# Shaping a minibinder for a Streptomyces MarR regulator

Our target is a MarR family transcriptional regulator from Streptomyces.

Here is its sequence: MTLMETPQTPGGEETLTIPKLAARAGVSRTLVHRLATNPAEGWPAPRFRPGSSRPEYPVAWFDTYWAQRQARITQGRCTDLQRGPDGA

And here is the minibinder we start from: MSKLSKKERRKIIKKILDSMAEIIDDNEGVPRSAYDAYNAILNAHWPIIAKEEEEKLRKKAKKQ

A model of the two together, with the target as the first chain:
Amino acid sequence: MTLMETPQTPGGEETLTIPKLAARAGVSRTLVHRLATNPAEGWPAPRFRPGSSRPEYPVAWFDTYWAQRQARITQGRCTDLQRGPDGA
Amino acid sequence: MSKLSKKERRKIIKKILDSMAEIIDDNEGVPRSAYDAYNAILNAHWPIIAKEEEEKLRKKAKKQ
């Protein structure tokens, strides 16, 4: 067995568990657990392998979600760079 | 019994959550209720740890 990192399912999408998603994004698994359970973040329903309680989420969805989230963080204050009441 | 500072509470809570996450994520056969308990504790205490996590995200996004 040379590779077991990404299961490929015919007719289904690739999914990863939360610690693997966190490693993929370079962030803590604590953050990803929080995001995955926060209704405001709009995560899809978790998937479970037979006999497992480990939630998995579609990788393609996560990559898009993460890129959009990171872009929003970078641009979240770029309309006027400064958004405070008296900011310069 | 003394009150912990916000920073001390953050460190302790983070250590507890990290330990729980390792148990639920790194072991097989963990019941679903353990995930529910972890998430409930995480979400209840998220405001204490959020600042550090969101700051890491800002720094990462600026570096690209």
């Amino acid at each position: 067995m040379t590779l077991m990192e990404t299961p490929q399912t015919p007719g289904g999408e690739e999914t990863l568990t939360i610690p693997k998603l966190a490693a993929r994004a370079g962030v803590s698994r604590t953050l990803v657990h929080r995001l995955a359970t926060n209704p405001a973040e709009g995560w899809p329903a978790p998937r479970f392998r037979p006999g497992s309680s480990r939630p998995e989420y579609p990788v393609a969805w996560f990559d898009t979600y993460w890129a959009q989230r990171q872009a929003r963080i970078t641009q979240g204050r770029c309309t006027d760079l400064q958004r405070g009441p008296d900011g310069a | 019994m003394s009150k912990l500072s916000k920073k001390e509470r953050r460190k302790i809570i983070k250590k507890i959550l990290d330990s729980m996450a390792e148990i639920i994520d790194d072991n097989e056969g963990v019941p679903r209720s353990a995930y529910d308990a972890y998430n409930a504790i995480l979400n209840a205490h998220w405001p204490i740890i959020a600042k550090e996590e969101e700051e890491k995200l800002r720094k990462k996004a600026k570096k690209q």

Every structure and every effect on binding that follows is a computational prediction, with nothing measured.

## Round 1: p.Ile24Glu

The predicted outcome of p.Ile24Glu is a large loss of binding. Ile24, in the binder's first helix, only grazes the target's His33 and Arg54, yet with glutamate there, no reliable bound arrangement emerges. Perhaps the hydrophobic isoleucine supports the binder's own fold, or perhaps a charge is unwelcome in that spot. We keep the starting sequence as the working design.

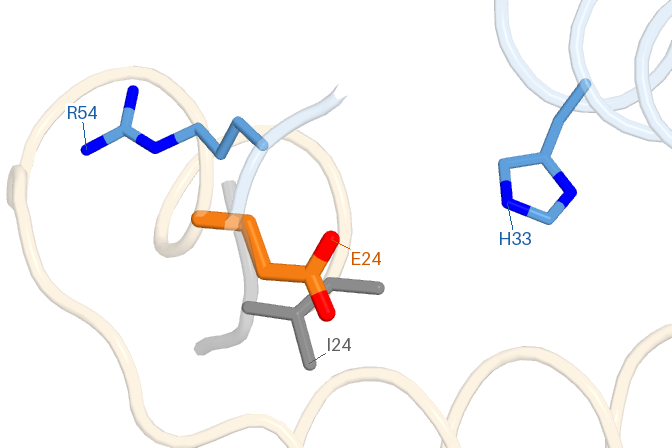
Here is p.Ile24Glu, with the old side chain in gray, the new one in orange, and target residues His33 and Arg54 in blue. The close-ups each come from a single predicted structure, whose polar contacts are dashed; only those that persist from model to model count as bonds in the text.

## Round 2: p.Glu53Asp

Variant p.Glu53Asp, in the second helix, is predicted to be affinity-lowering. Aspartate keeps glutamate's hydrogen bond to target Ser28 and also rests against target Leu31. Farther along the interface, though, binder Asn39 loses touch with target Thr37. The shorter side chain may reach its partner only by shifting the helix. We leave this change behind.

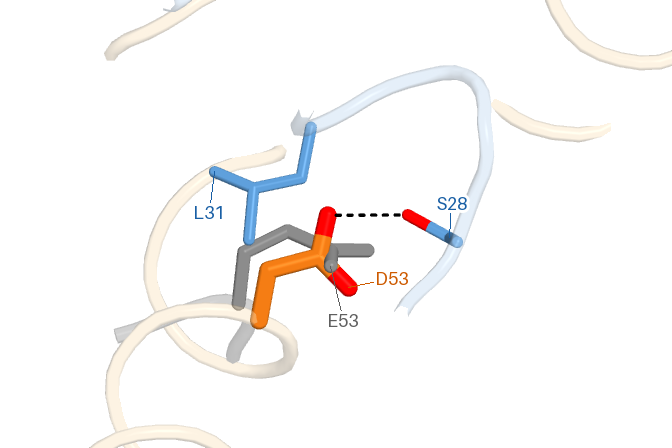
We see p.Glu53Asp beside target residues Ser28 and Leu31.

## Round 3: p.Tyr35Phe

The computed binding call for p.Tyr35Phe is no real change. Either ring, early in the second helix, lies against the target loop of Ser53, Arg54 and Pro55. A backbone hydrogen bond between binder Arg32 and target Ser53 disappears at no evident cost. This suggests that the tyrosine hydroxyl is dispensable, but with nothing gained, Tyr35 stays.

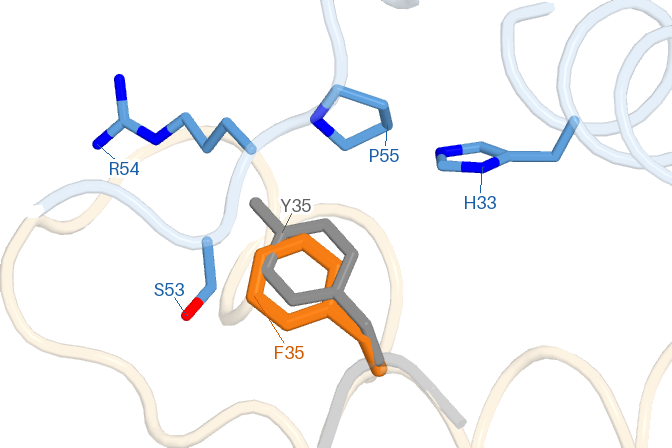
This is p.Tyr35Phe among the target's His33, Ser53, Arg54 and Pro55.

## Round 4: p.Tyr38Gln

With p.Tyr38Gln, modelled engagement of the target wanes. From its place in the second helix, glutamine still meets target His33, as tyrosine does. But look at the first helix: binder Asp25 gives up its salt bridge and packing with target Arg29, along with its hydrogen bond to His33. The large ring may help organize that neighboring polar network, so Tyr35 seems to matter beyond its own contact. It stays.

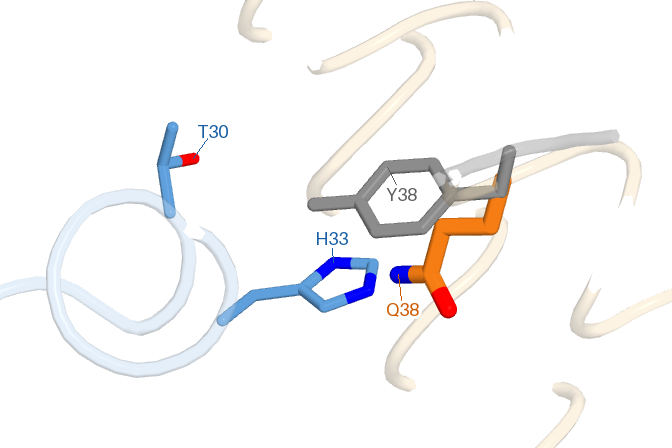
Target residues Thr30 and His33 accompany p.Tyr38Gln.

## Round 5: p.Glu53Tyr

Introduced into this binder, p.Glu53Tyr is a predicted improvement for binding. We trade glutamate's hydrogen bond to target Ser28 for a ring that spreads across the target's Ser28, Thr30 and Leu31. Threonine and leucine offer nonpolar surface, and covering it plausibly outweighs the lost bond, at least in this sequence background. Tyr53 enters the working design.

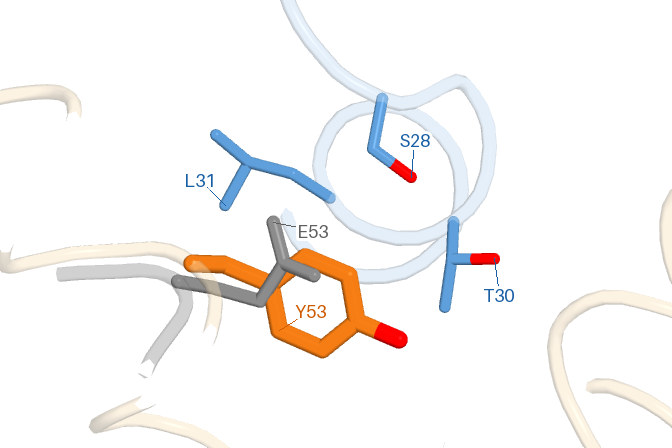
Here p.Glu53Tyr appears with the target's Ser28, Thr30 and Leu31.

## Round 6: p.Asn39Tyr

The expected outcome of p.Asn39Tyr is a gain in binding. Asparagine, in the second helix, touches target Thr37. Tyrosine keeps that contact and reaches target His33 as well, both leaning on it and hydrogen bonding to it. A long aromatic side chain with a polar tip seems well suited to this histidine, even though binder Arg58 parts from target Ile73. We carry Tyr39 forward alongside Tyr53.

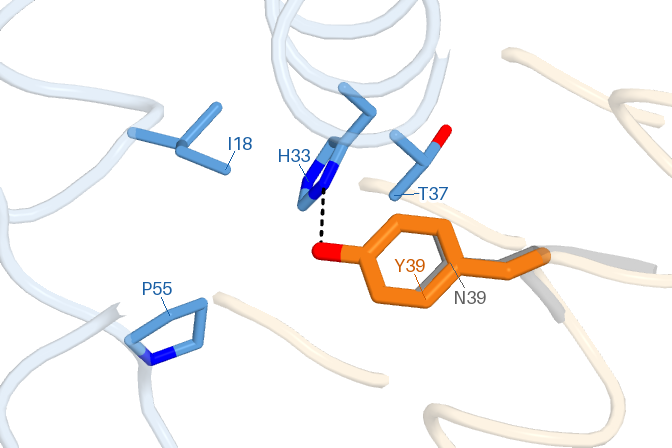
Around p.Asn39Tyr are target residues Ile18, His33, Thr37 and Pro55.

## Round 7: p.Glu22Lys

Variant p.Glu22Lys comes out as affinity-preserving in the prediction. You might expect a charge reversal near the target's Arg29 to matter. But both glutamate and lysine at this first-helix position make only glancing contact with it, probably leaving their charges mostly in water. The working design keeps Glu22.

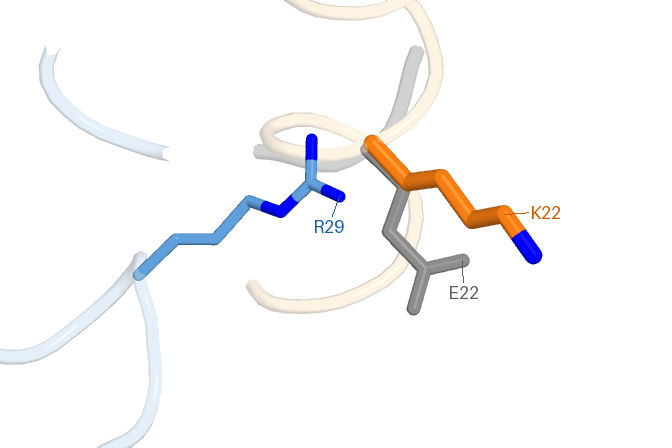
This view pairs p.Glu22Lys with target Arg29.

## Round 8: p.Lys14Leu

For p.Lys14Leu, the predicted binding call is a loss. Neither side chain makes lasting contact with the target from this part of the first helix, and elsewhere binder Ala61 actually gains contact with target Ile73. So the contacts do not explain this result. We keep Lys14.

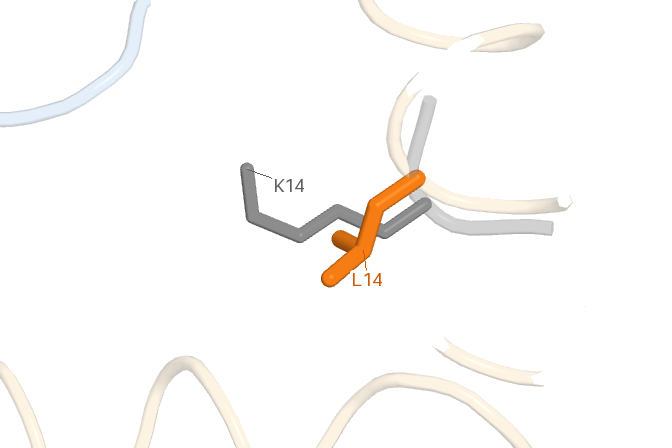
Here is p.Lys14Leu, with no target residue near enough to draw.

## Round 9: p.Glu28Pro

Predicted engagement by the p.Glu28Pro variant persists essentially unchanged. Glu28 sits in the loop between the binder's helices and forms a salt bridge with target Arg54, which proline merely brushes. Binder Leu57 also comes away from target Leu31, and binder Lys60 from target Gly26. Those contacts may be worth little, or a stiffer loop may compensate. We stay with Glu28.

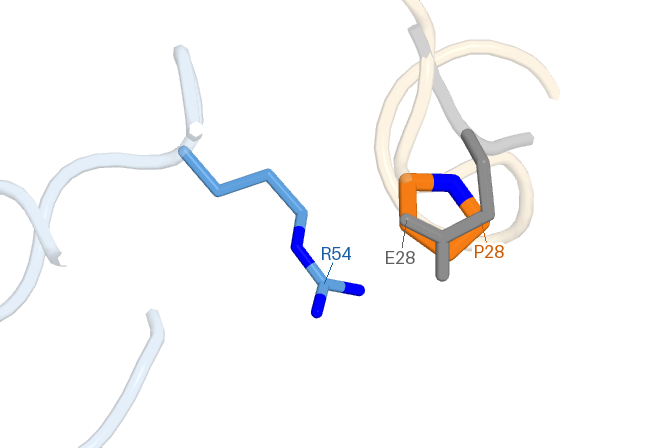
We see p.Glu28Pro next to target Arg54.

## Round 10: p.Asp18Phe

Placed in the first helix, p.Asp18Phe is a neutral change for computed binding. Aspartate's hydrogen bond to target Thr30 goes, and phenylalanine finds no stable partner. Meanwhile, binder Arg58 and Ala61 settle against target Ile73, which may offset the loss. Notice that adding a ring does not by itself create packing at that site. Asp18 remains.

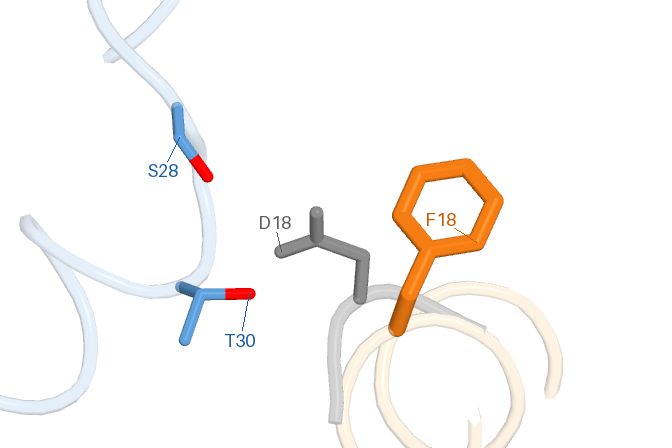
The target's Ser28 and Thr30 are shown with p.Asp18Phe.

## Round 11: p.Trp46Glu

The modelled outcome of p.Trp46Glu is a severe loss of binding. Trp46, midway along the second helix, lies against the target's Leu31 and Arg34. Glutamate could in principle pair with that arginine, but the binder can no longer be placed on the target with confidence. The likely lesson is that this patch wants a broad surface against the leucine and the arginine's flank. We keep Trp46.

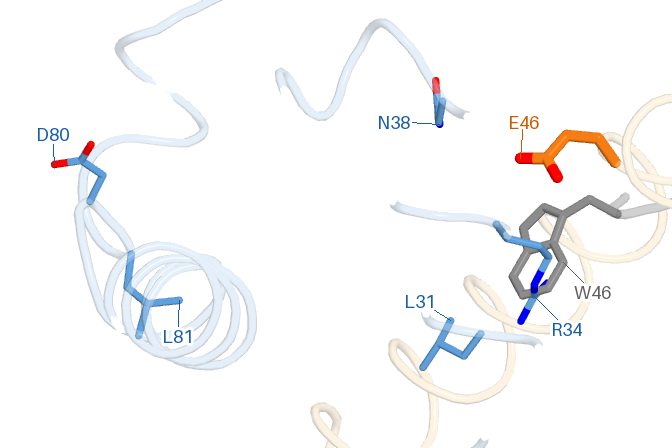
This is p.Trp46Glu with target residues Leu31, Arg34, Asn38, Asp80 and Leu81.

## Round 12: p.Tyr39Val

Variant p.Tyr39Val is computed to lower affinity. Valine still touches target Thr37, but the packing and hydrogen bond with target His33 are gone. Binder Val30, Arg32 and Tyr35 also let go of target Ser53. Like asparagine before it, valine appears too short to span Thr37 and His33, and its branched shape is generally less comfortable in a helix. Tyr39 holds its place.

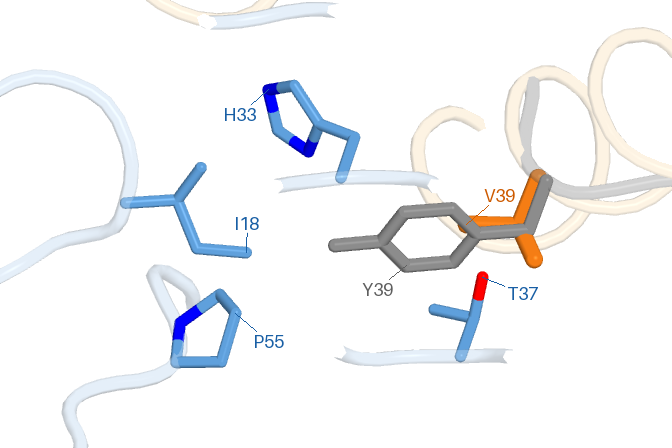
Here p.Tyr39Val sits among the target's Ile18, His33, Thr37 and Pro55.

## Round 13: p.Lys60Leu

The binding call for p.Lys60Leu is a predicted gain. Lysine, near the end of the second helix, rests on the target's Gly26 and Val27, whereas leucine has no persistent target contact at all. What appears is packing between the neighboring binder Ala61 and target Ile73.

The benefit may be indirect, with leucine steadying the helix end or letting it sit differently. That Ala61 contact also turns up in rounds 8 and 10 without a gain, so it cannot be the whole explanation. Leu60 joins the working design.

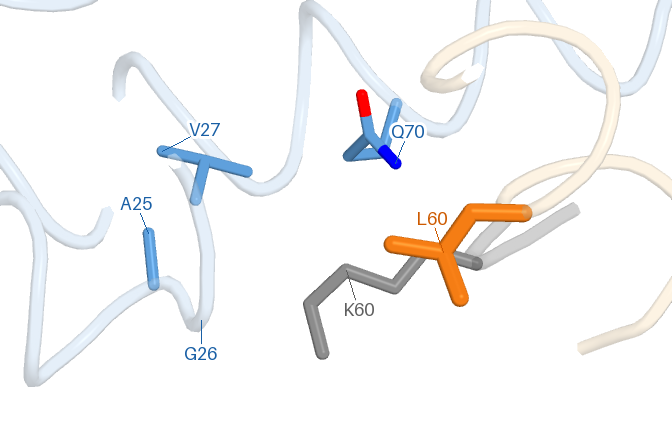
Target residues Ala25, Gly26, Val27 and Gln70 are drawn with p.Lys60Leu.

## Round 14: p.Leu42Ser

With p.Leu42Ser, predicted engagement falls sharply. Leu42, in the second helix, nestles against the target's His33 and Arg34, and the small, polar serine holds on to neither. Binder Asn43 also loses its hydrogen bond to target Thr37, and binder Tyr53 its contact with target Ser28. New packing between binder Trp46 and target Leu81 does not make up the difference. We have probably opened a gap in the middle of the interface, and Leu42 stays.

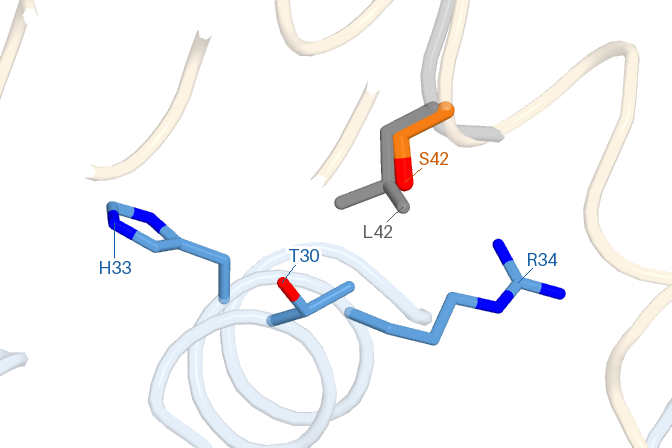
We see p.Leu42Ser with the target's Thr30, His33 and Arg34.

## Round 15: p.Tyr38His

Introduced into the working design, p.Tyr38His is a major setback for predicted binding. Histidine still contacts target His33, but the adjacent binder Tyr39 loses its packing and hydrogen bond there, bonding instead to the backbone of target Thr37. Binder Glu22 and Asn43 gain packing against target Arg29 and Arg34 respectively, without rescuing the design.

As with glutamine, the direct contact survives while another binder residue's hold on His33 suffers. That points to a supporting role for Tyr38, which we retain.

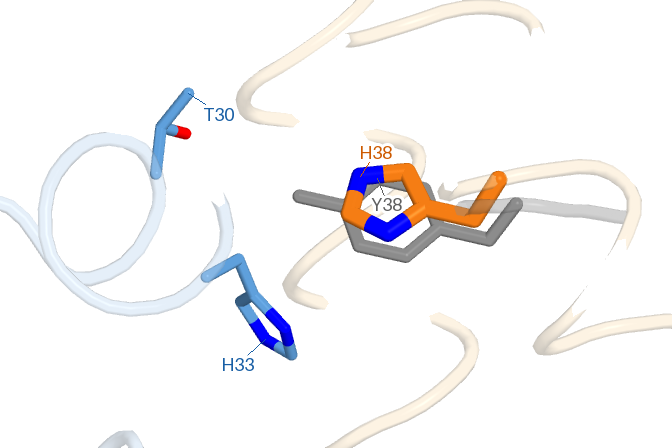
This view shows p.Tyr38His and target residues Thr30 and His33.

## Round 16: p.Lys63Asn

The computed outcome of p.Lys63Asn is no real change in binding. We are at the far tip of the second helix, where neither residue keeps in touch with the target. Swapping one polar side chain for another presumably matters little out here. We leave Lys63 in place.

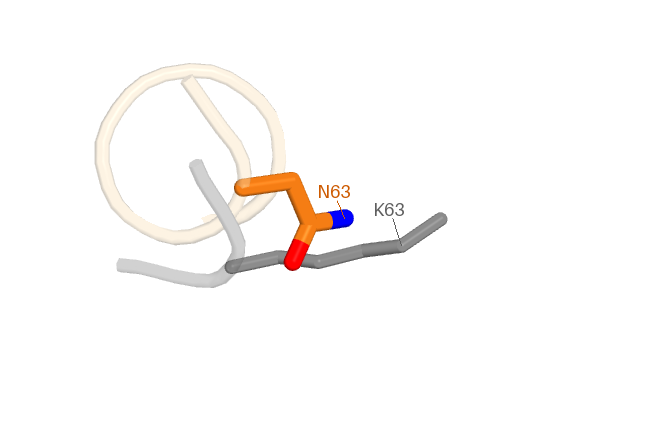
Here is p.Lys63Asn, too far from the target for any of its residues to appear.

## Round 17: p.Tyr53Glu

Variant p.Tyr53Glu, which restores the starting residue, is predicted to preserve affinity. Tyrosine's packing across the target's Ser28, Thr30 and Leu31 gives way to a glutamate that only skims Ser28 and Leu31. The contacts do not tell us why this costs so little, given round 5. The binder now also carries Tyr39 and Leu60, so the ring's value may depend on its background. The working design keeps Tyr53.

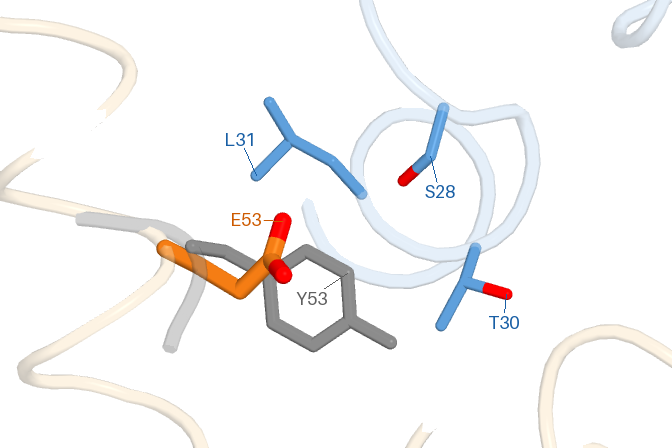
The target's Ser28, Thr30 and Leu31 appear beside p.Tyr53Glu.

## What this target wants

The best design overall is the one from round 13, combining p.Glu53Tyr, p.Asn39Tyr and p.Lys60Leu. It is predicted to bind far better than the start, and its interface is modelled with confidence.

Here is its sequence: MSKLSKKERRKIIKKILDSMAEIIDDNEGVPRSAYDAYYAILNAHWPIIAKEYEEKLRKLAKKQ

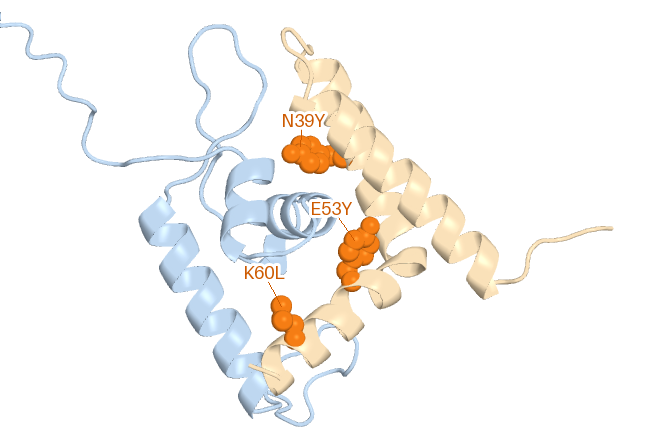
The whole final complex shows the target in pale blue and the binder in pale orange, with side chains that differ from the start as orange spheres.

So what do the predictions favor? Above all, they favor large aromatic and hydrophobic side chains facing the target helix that carries Leu31, His33, Arg34 and Thr37. On the binder, that means tyrosine at 38, a tyrosine at 39 that both packs and hydrogen bonds, leucine at 42 and tryptophan at 46. They also favor hydrophobic Ile24 over a charged replacement, despite its faint contacts.

Around that center, the modelled binder sets acidic Asp25 and Asp26 against target Arg29, and polar Asn43 against target Arg34 and Thr37, though no round tests these directly. Binder position 35 accepts tyrosine or phenylalanine against the target loop. At binder position 53, tyrosine matches or beats glutamate while aspartate does worse, and at 60 leucine is preferred to lysine.

Binder positions 18, 22, 28 and 63 tolerate the changes tried. What the predictions discourage is putting smaller or more polar residues into the central patch, or assuming that a residue away from the target, like binder Lys14, is free to change.